# Designing a minibinder against an archaeal 4Fe-4S protein

The target is a 4Fe-4S dicluster domain-containing protein from a Candidatus Bathyarchaeota archaeon.

Target sequence: MREALMPIAVMVDYKACTGCRLCEIVCSLRNEKEISPTLSRIRVYSFAPGIDVPIVCAQCLKASCIETCPQEALNRDPDTQAVVVNEEKCVGCKLCIEACPAGAIFVDSRRNIVFKCELCGGEPECVKICPVDALSLVKVPFDTRIFARKAEEIARNLSELWALPRGRITHA

The starting binder has 78 residues and three helices: QARRYNRLLERYGARPTEDSYSLEQLYYFYRRLLGVIRAARYLLRNVDLSPRQRRLLREIIRYRRRSVRAMREIFGFQ

A model of the two together, with the target as the first chain:
Amino acid sequence: MREALMPIAVMVDYKACTGCRLCEIVCSLRNEKEISPTLSRIRVYSFAPGIDVPIVCAQCLKASCIETCPQEALNRDPDTQAVVVNEEKCVGCKLCIEACPAGAIFVDSRRNIVFKCELCGGEPECVKICPVDALSLVKVPFDTRIFARKAEEIARNLSELWALPRGRITHA
Amino acid sequence: QARRYNRLLERYGARPTEDSYSLEQLYYFYRRLLGVIRAARYLLRNVDLSPRQRRLLREIIRYRRRSVRAMREIFGFQ
Repeated sequence: MREALMPIAVMVDYKACTGCRLCEIVCSLRNEKEISPTLSRIRVYSFAPGIDVPIVCAQCLKASCIETCPQEALNRDPDTQAVVVNEEKCVGCKLCIEACPAGAIFVDSRRNIVFKCELCGGEPECVKICPVDALSLVKVPFDTRIFARKAEEIARNLSELWALPRGRITHA
Repeated sequence: QARRYNRLLERYGARPTEDSYSLEQLYYFYRRLLGVIRAARYLLRNVDLSPRQRRLLREIIRYRRRSVRAMREIFGFQ
């Protein structure tokens, strides 16, 4: 019973990501049988050399995407605890995309629906493939919404972290 | 030859489309990894760095070498 109240999500170590894109490749292959950045449910945004930010749904417990959907197309899967899209109910209005604090919900223009990470049924391929272990599947006793941030904010924080202090180059 | 890449495609029943990553785009990401490694090595050899800065640069190299190895295995890049 308590396990139904503990969010399960892919957690990202933003300091470790190298921008290799293997996660996008396996995600789109697993879920769409195509290798495509626009069909991937995890997306790596490159801001500068050494600053690459993977964005994936945080599987928020207090899920803005569920609250805003007028068709009730987004629901929590009782087996995986992932927020899933009912494609038969979705009409492509995109309100959930606007409401997502991470920018982790995408449009499938082929079918006029939205799609997002649903954890691959509990065994995410992106976690398995990451060569630097920047991605991990976690089950935590708090709302994973705290992980949900836009890529630009994360990149700004990484830029400040990676900056070399002035005065490290000496002339002596 | 990208034999592992072809096996990955076959595993999932995938076909390339116009929207697919090309091997040229993936090679670009691979070359970026090499470029960061070269830049970090240059700094380690040529700049008077703090111990913290040295550890950071060595970590940057170590992580990127792991990704380079994986991409070589999967895509056959040199």

The site includes the target's Ala16 to Cys20 loop, nonpolar side chains such as Leu22, Ile25, Leu29 and Ile35, and further patches around Pro131 and Trp162. Charged target residues, including Arg21 and Asp52, lie among them.

Every structure here is computed, and every verdict on binding comes from a prediction, not a measurement.

## Trial 1: F29E and S67Q

Against the running best, which is still the starting design, F29E with S67Q likely loses on binding by a wide margin. Binder Phe29, in helix 2, normally rests on target Arg21, while Ser67, in helix 3, hydrogen-bonds to target Thr18. The variant cannot be placed reliably on the target. Lost packing or crowding by the longer glutamine could be responsible, but the two cannot be separated.

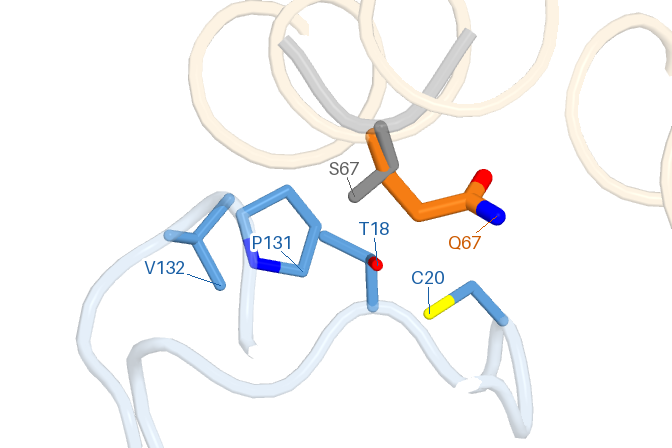
S67Q is shown near target Thr18, Cys20, Pro131 and Val132, with the old side chain gray, the new one orange and the target's residues blue. The close-ups each come from a single predicted structure, whose polar contacts are dashed; only those that persist from model to model count as bonds in the text.

## Trial 2: D48E and Y63T

D48E with Y63T is a probable impairment of binding. Binder Asp48, in a loop, only grazes the target, whereas Tyr63, in helix 3, covers target Ala16 and Val132. The variant's position is uncertain. Threonine may be too short to cover that nonpolar patch, although D48E could contribute.

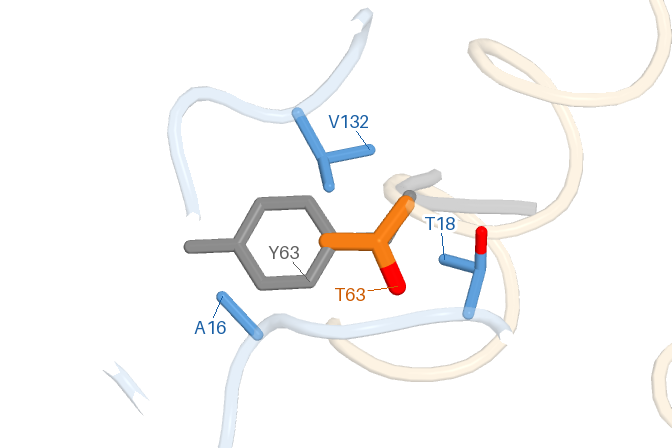
Y63T is shown with target Ala16, Thr18 and Val132.

## Trial 3: Y12N and A14K

The Y12N/A14K variant's affinity is estimated to be close to that of the running best. Binder Tyr12, in helix 1, lies against target Leu29 and Arg30 and hydrogen-bonds to Glu125. Asparagine instead bonds to the backbone of target Ile35, and the loop residue at binder position 14 loses its hold on target Lys33. Binder Tyr5 shifts onto target Ile25 and Leu29, so repacking may offset the losses. Neither replacement is kept.

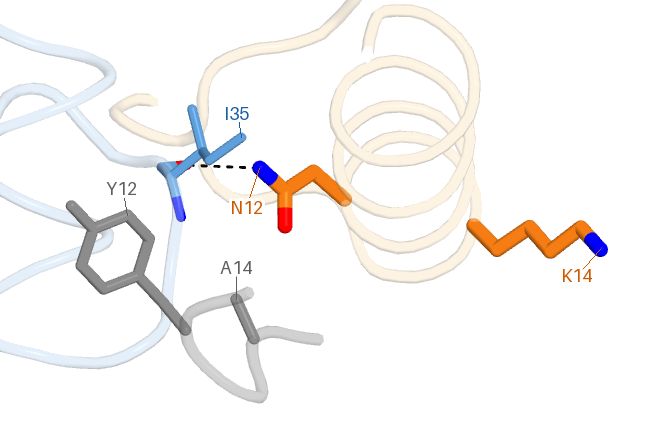
Y12N and A14K are shown with target Ile35, the old binder laid onto the new pose.

## Trial 4: G13Y and F29Q

Against the running best, G13Y with F29Q likely loses on binding. Binder Gly13 is a loop residue that just brushes target Lys33, and Phe29 leans on target Arg21. No dependable complex emerges. Glycine permits backbone angles that tyrosine resists, and glutamine offers less nonpolar surface than phenylalanine, so either could be the cause.

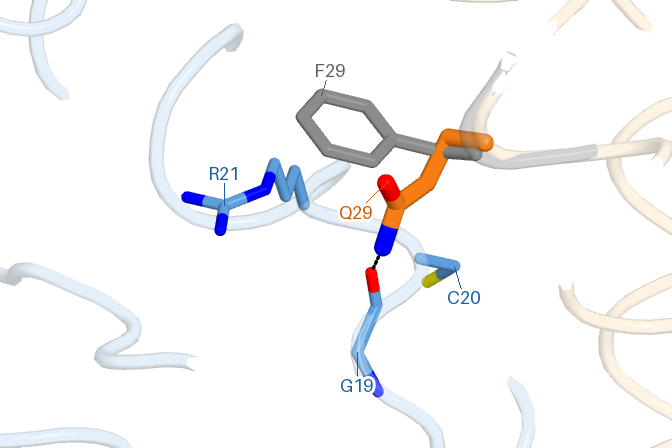
F29Q is shown beside target Gly19, Cys20 and Arg21.

## Trial 5: F29L and R32E

For binding, F29L with R32E is a probable wash. Binder Leu29 keeps the packing on target Arg21, suggesting that an aromatic ring is optional. Binder Arg32, also in helix 2, forms a salt bridge with target Asp52 and hydrogen-bonds to Ser46 and the Ala48 backbone, but sits near the positive Arg21. Glutamate gives up these bonds and only skims target Pro49. Relief of repulsion may balance the loss, and the running best stands.

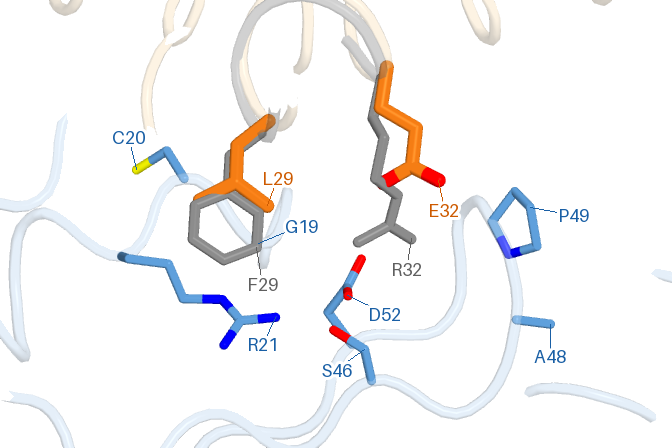
R32E and F29L are shown among target Cys20, Arg21, Ser46, Pro49 and Asp52.

## Trial 6: L26I and L56I

The L26I/L56I variant's affinity is estimated to be higher than that of the running best. The binder's partners are unchanged: position 26, in helix 2, meets target Ile25, and position 56, in helix 3, meets target Trp162. Elsewhere, binder Thr17 and Ser20 gain hydrogen bonds to target Glu34, and Met71 settles on target Leu22. Isoleucine branches closer to the backbone, which may subtly reseat the helices. Both replacements are carried forward, their separate effects unknown.

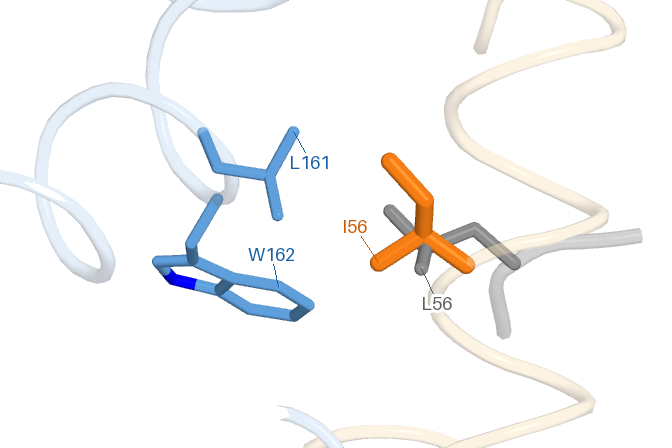
L56I is shown next to target Leu161 and Trp162.

## Trial 7: Y21L

Against the running best, Y21L likely wins on binding by a wide margin. In the loop before helix 2, binder Tyr21 hydrogen-bonds to target Glu24 and packs on Ile25, Ile35 and Pro37. Leucine drops the Glu24 and Ile25 contacts but retains the rest, along with a backbone-to-backbone hydrogen bond to target Ile35.

Binder Tyr12, Ile26 and Leu33 now reach target Val26, Ile35 and Cys20, respectively. The smaller side chain plausibly lets the surfaces sit closer, outweighing the lost hydrogen bond. Y21L joins the running best.

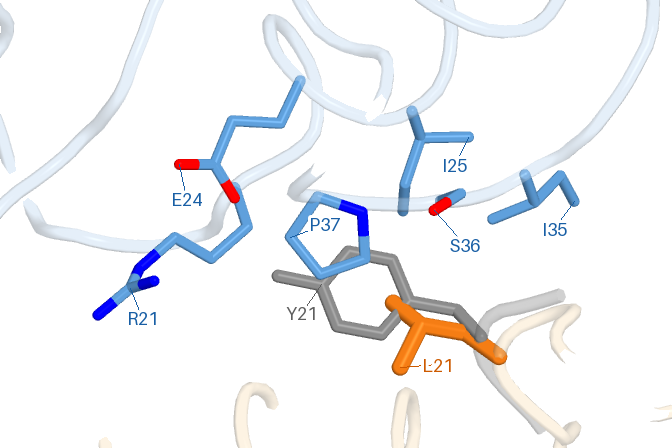
Y21L is shown with target Glu24, Ile25, Ile35 and Pro37.

## Trial 8: L33E

L33E is a probable impairment of binding, and a large one. Binder Leu33, in helix 2, packs on target Thr18 and Cys20. Glutamate still touches Thr18 and adds a hydrogen bond to the Cys20 backbone, but binder Arg64 trades its bonds to the target's Cys17 and Gly50 backbones for one to Thr18. Burying a carboxylate strips away its water, a cost the new bonds apparently fail to repay.

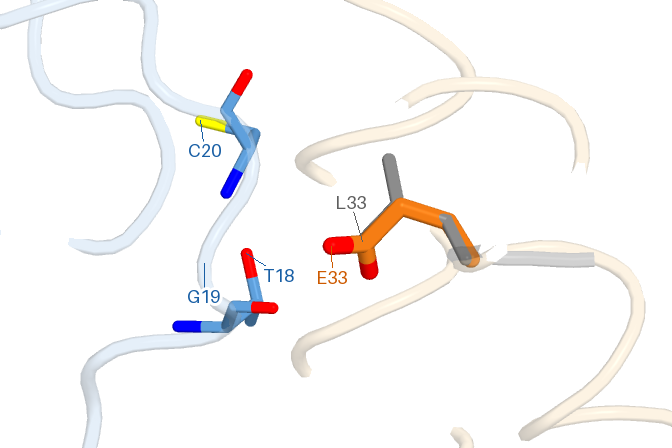
L33E is shown against target Thr18, Gly19 and Cys20.

## Trial 9: Y28E and A40G

The Y28E/A40G variant's affinity is estimated to be higher than that of the running best. Both positions lie in binder helix 2, and neither touches the target consistently before or after. The contacts do not explain this gain. Both replacements are carried forward.

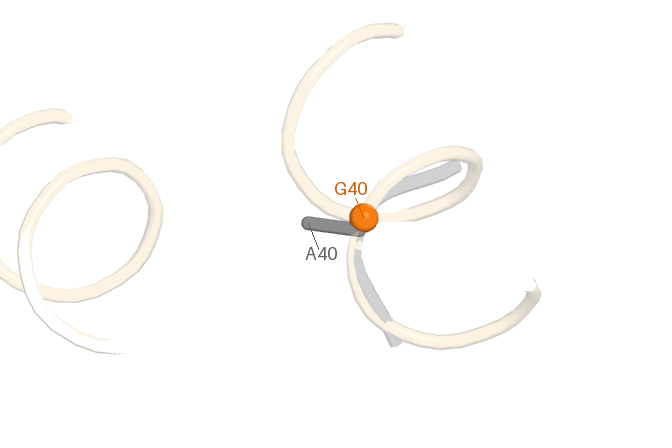
A40G is shown, with no target residue close enough to be drawn.

## Trial 10: S20D and F29I

Against the running best, S20D with F29I likely loses heavily on binding. Binder Ser20 is a loop residue in light contact with target Glu34 and Ile35. Aspartate bonds to the Ile35 backbone but puts negative charge beside Glu34, and binder Thr17 loses its hydrogen bond to that glutamate. Binder Ile29 keeps target Arg21 and adds Cys20, while Ile26 and Val36 lose packing. Repulsion is a reasonable suspect, though isoleucine's shape may also matter.

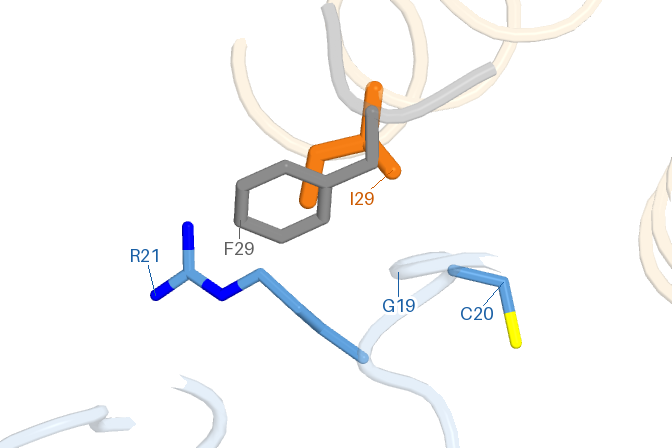
F29I is shown with target Gly19, Cys20 and Arg21.

## Trial 11: L8V and S67T

L8V with S67T is a probable severe impairment of binding. Binder Leu8, in helix 1, rests on target Leu29, and Ser67 nestles against target Thr18 and Cys20. The variant has no trustworthy modelled placement. Valine may fall short, or threonine's extra methyl group may crowd the target loop. Both larger residues tried at position 67 accompany losses, but neither is tested alone.

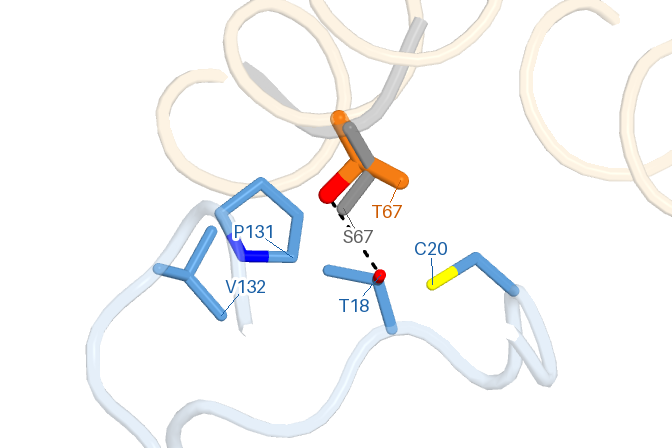
S67T is shown near target Thr18, Cys20, Pro131 and Val132.

## Trial 12: A39D and R66Y

The A39D/R66Y variant's affinity is estimated to be close to that of the running best. In helix 2, binder position 39 switches from target Ile169 to Arg168. In helix 3, Tyr66 preserves arginine's packing on target Val132 but loses its salt bridge to Asp133 and its bond to the Pro131 backbone. Those polar links may be worth little, or Asp39 may compensate beside the positive Arg168. Neither replacement is kept.

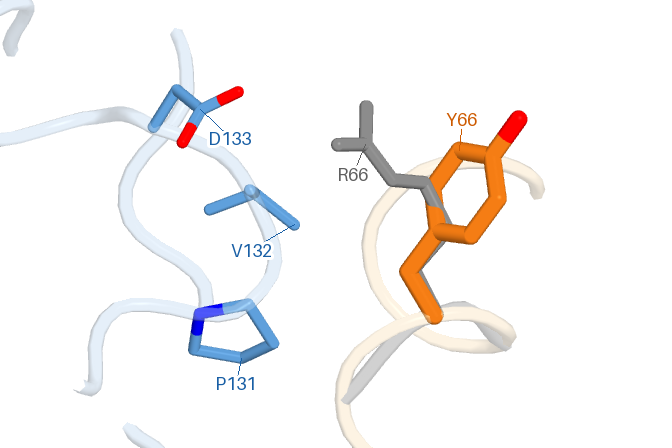
R66Y is shown with target Pro131, Val132 and Asp133.

## Trial 13: R52M and R64H

Against the running best, R52M with R64H likely ties on binding. Both sit in binder helix 3. Met52 lacks arginine's hydrogen bond to the target Leu161 backbone. His64 still packs on target Thr18 but forfeits the Asp52 salt bridge and the bonds to the Cys17 and Gly50 backbones. These arginine bonds seem to add little net benefit, perhaps because water competes for them. The running best is unchanged.

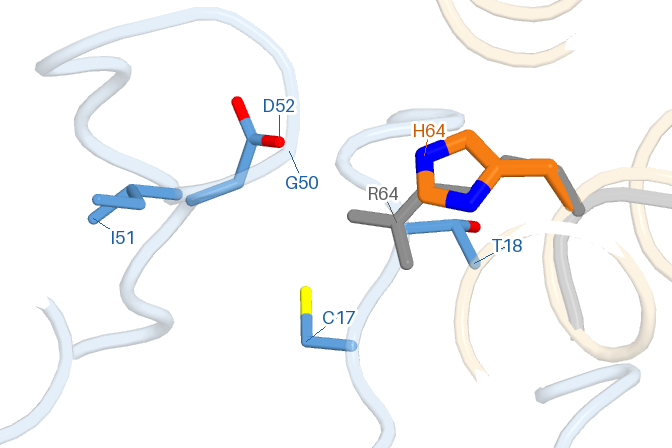
R64H is shown near target Cys17, Thr18, Gly50 and Asp52.

## Trial 14: Y5N and L57F

Y5N with L57F is a probable large setback for binding. In helix 1, binder Tyr5 covers target Ile35, which asparagine no longer holds. In helix 3, binder Leu57 packs on target Leu164, but phenylalanine scarcely meets it, and binder Ile56 loses it too. Nonpolar packing thus erodes in separate regions, and either loss could explain the result.

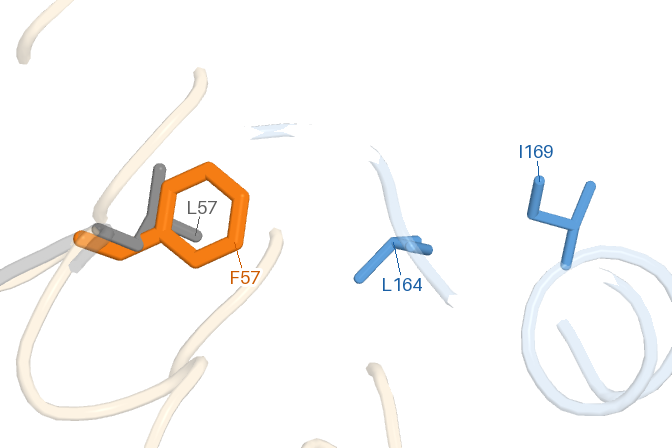
L57F is shown beside target Leu164 and Ile169.

## Trial 15: Y12T and Y42E

The Y12T/Y42E variant's affinity is estimated to be far lower than that of the running best. Binder Tyr12 now spans target Val26, Leu29, Arg30 and Glu125, whereas threonine reaches only Leu29. Binder Tyr42, in helix 2, packs on and hydrogen-bonds to target Arg168, and glutamate makes no lasting contact despite its opposite charge. Lost aromatic surface is a plausible cause, but the earlier tie involving Y12N cautions against blaming position 12 alone.

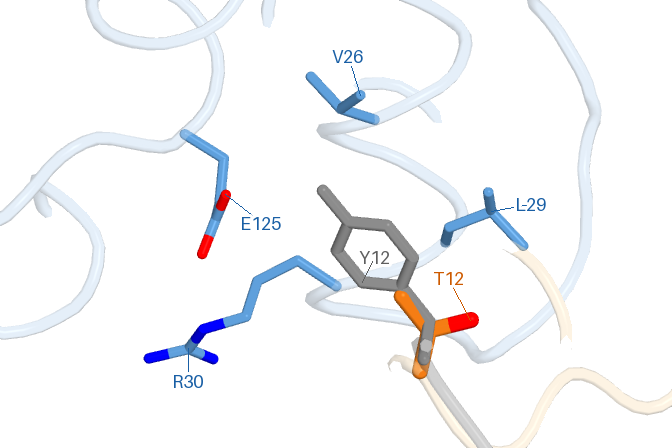
Y12T is shown with target Val26, Leu29, Arg30 and Glu125.

## What this target wants from a binder

The overall best design comes from trial 9 and carries Y21L, L26I, Y28E, A40G and L56I. Its modelled interface is confident, and it is predicted to bind far better than the start.

Final sequence: QARRYNRLLERYGARPTEDSLSLEQIYEFYRRLLGVIRAGRYLLRNVDLSPRQRRILREIIRYRRRSVRAMREIFGFQ

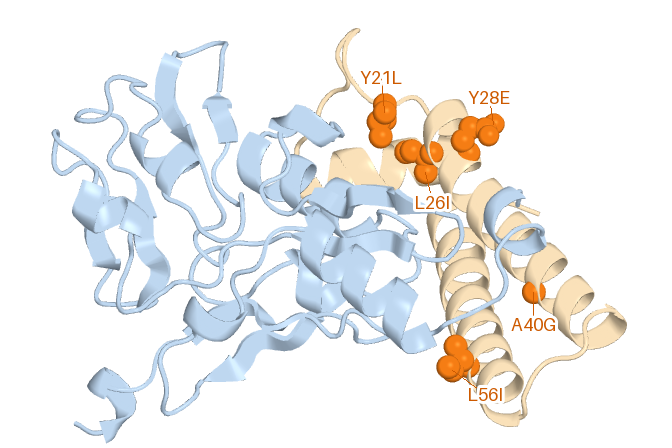
The whole final complex is shown with the target pale blue, the binder pale orange and the side chains that differ from the start as orange spheres.

The predictions favor well-fitted nonpolar side chains. The clearest evidence, from single replacements, supports leucine at binder position 21, against target Ile35 and Pro37, and at position 33, against target Thr18 and Cys20.

Paired replacements more tentatively favor isoleucine at binder positions 26 and 56, phenylalanine or leucine at 29, leucine at 8 and 57, a small serine at 67, and tyrosine at 5, 42, 63 and possibly 12. Binder Met71, Ile74 and Phe75 cover target Leu22 but are untested. Glu28 and Gly40 are favored together for reasons the contacts do not reveal.

The binder's arginines at 32, 52, 64 and 66 appear replaceable in the pairs tried. The predictions argue against glutamate at 33 and, less firmly, against negative charge beside target Glu34, extra bulk at 67, and trading nonpolar packing for short polar side chains.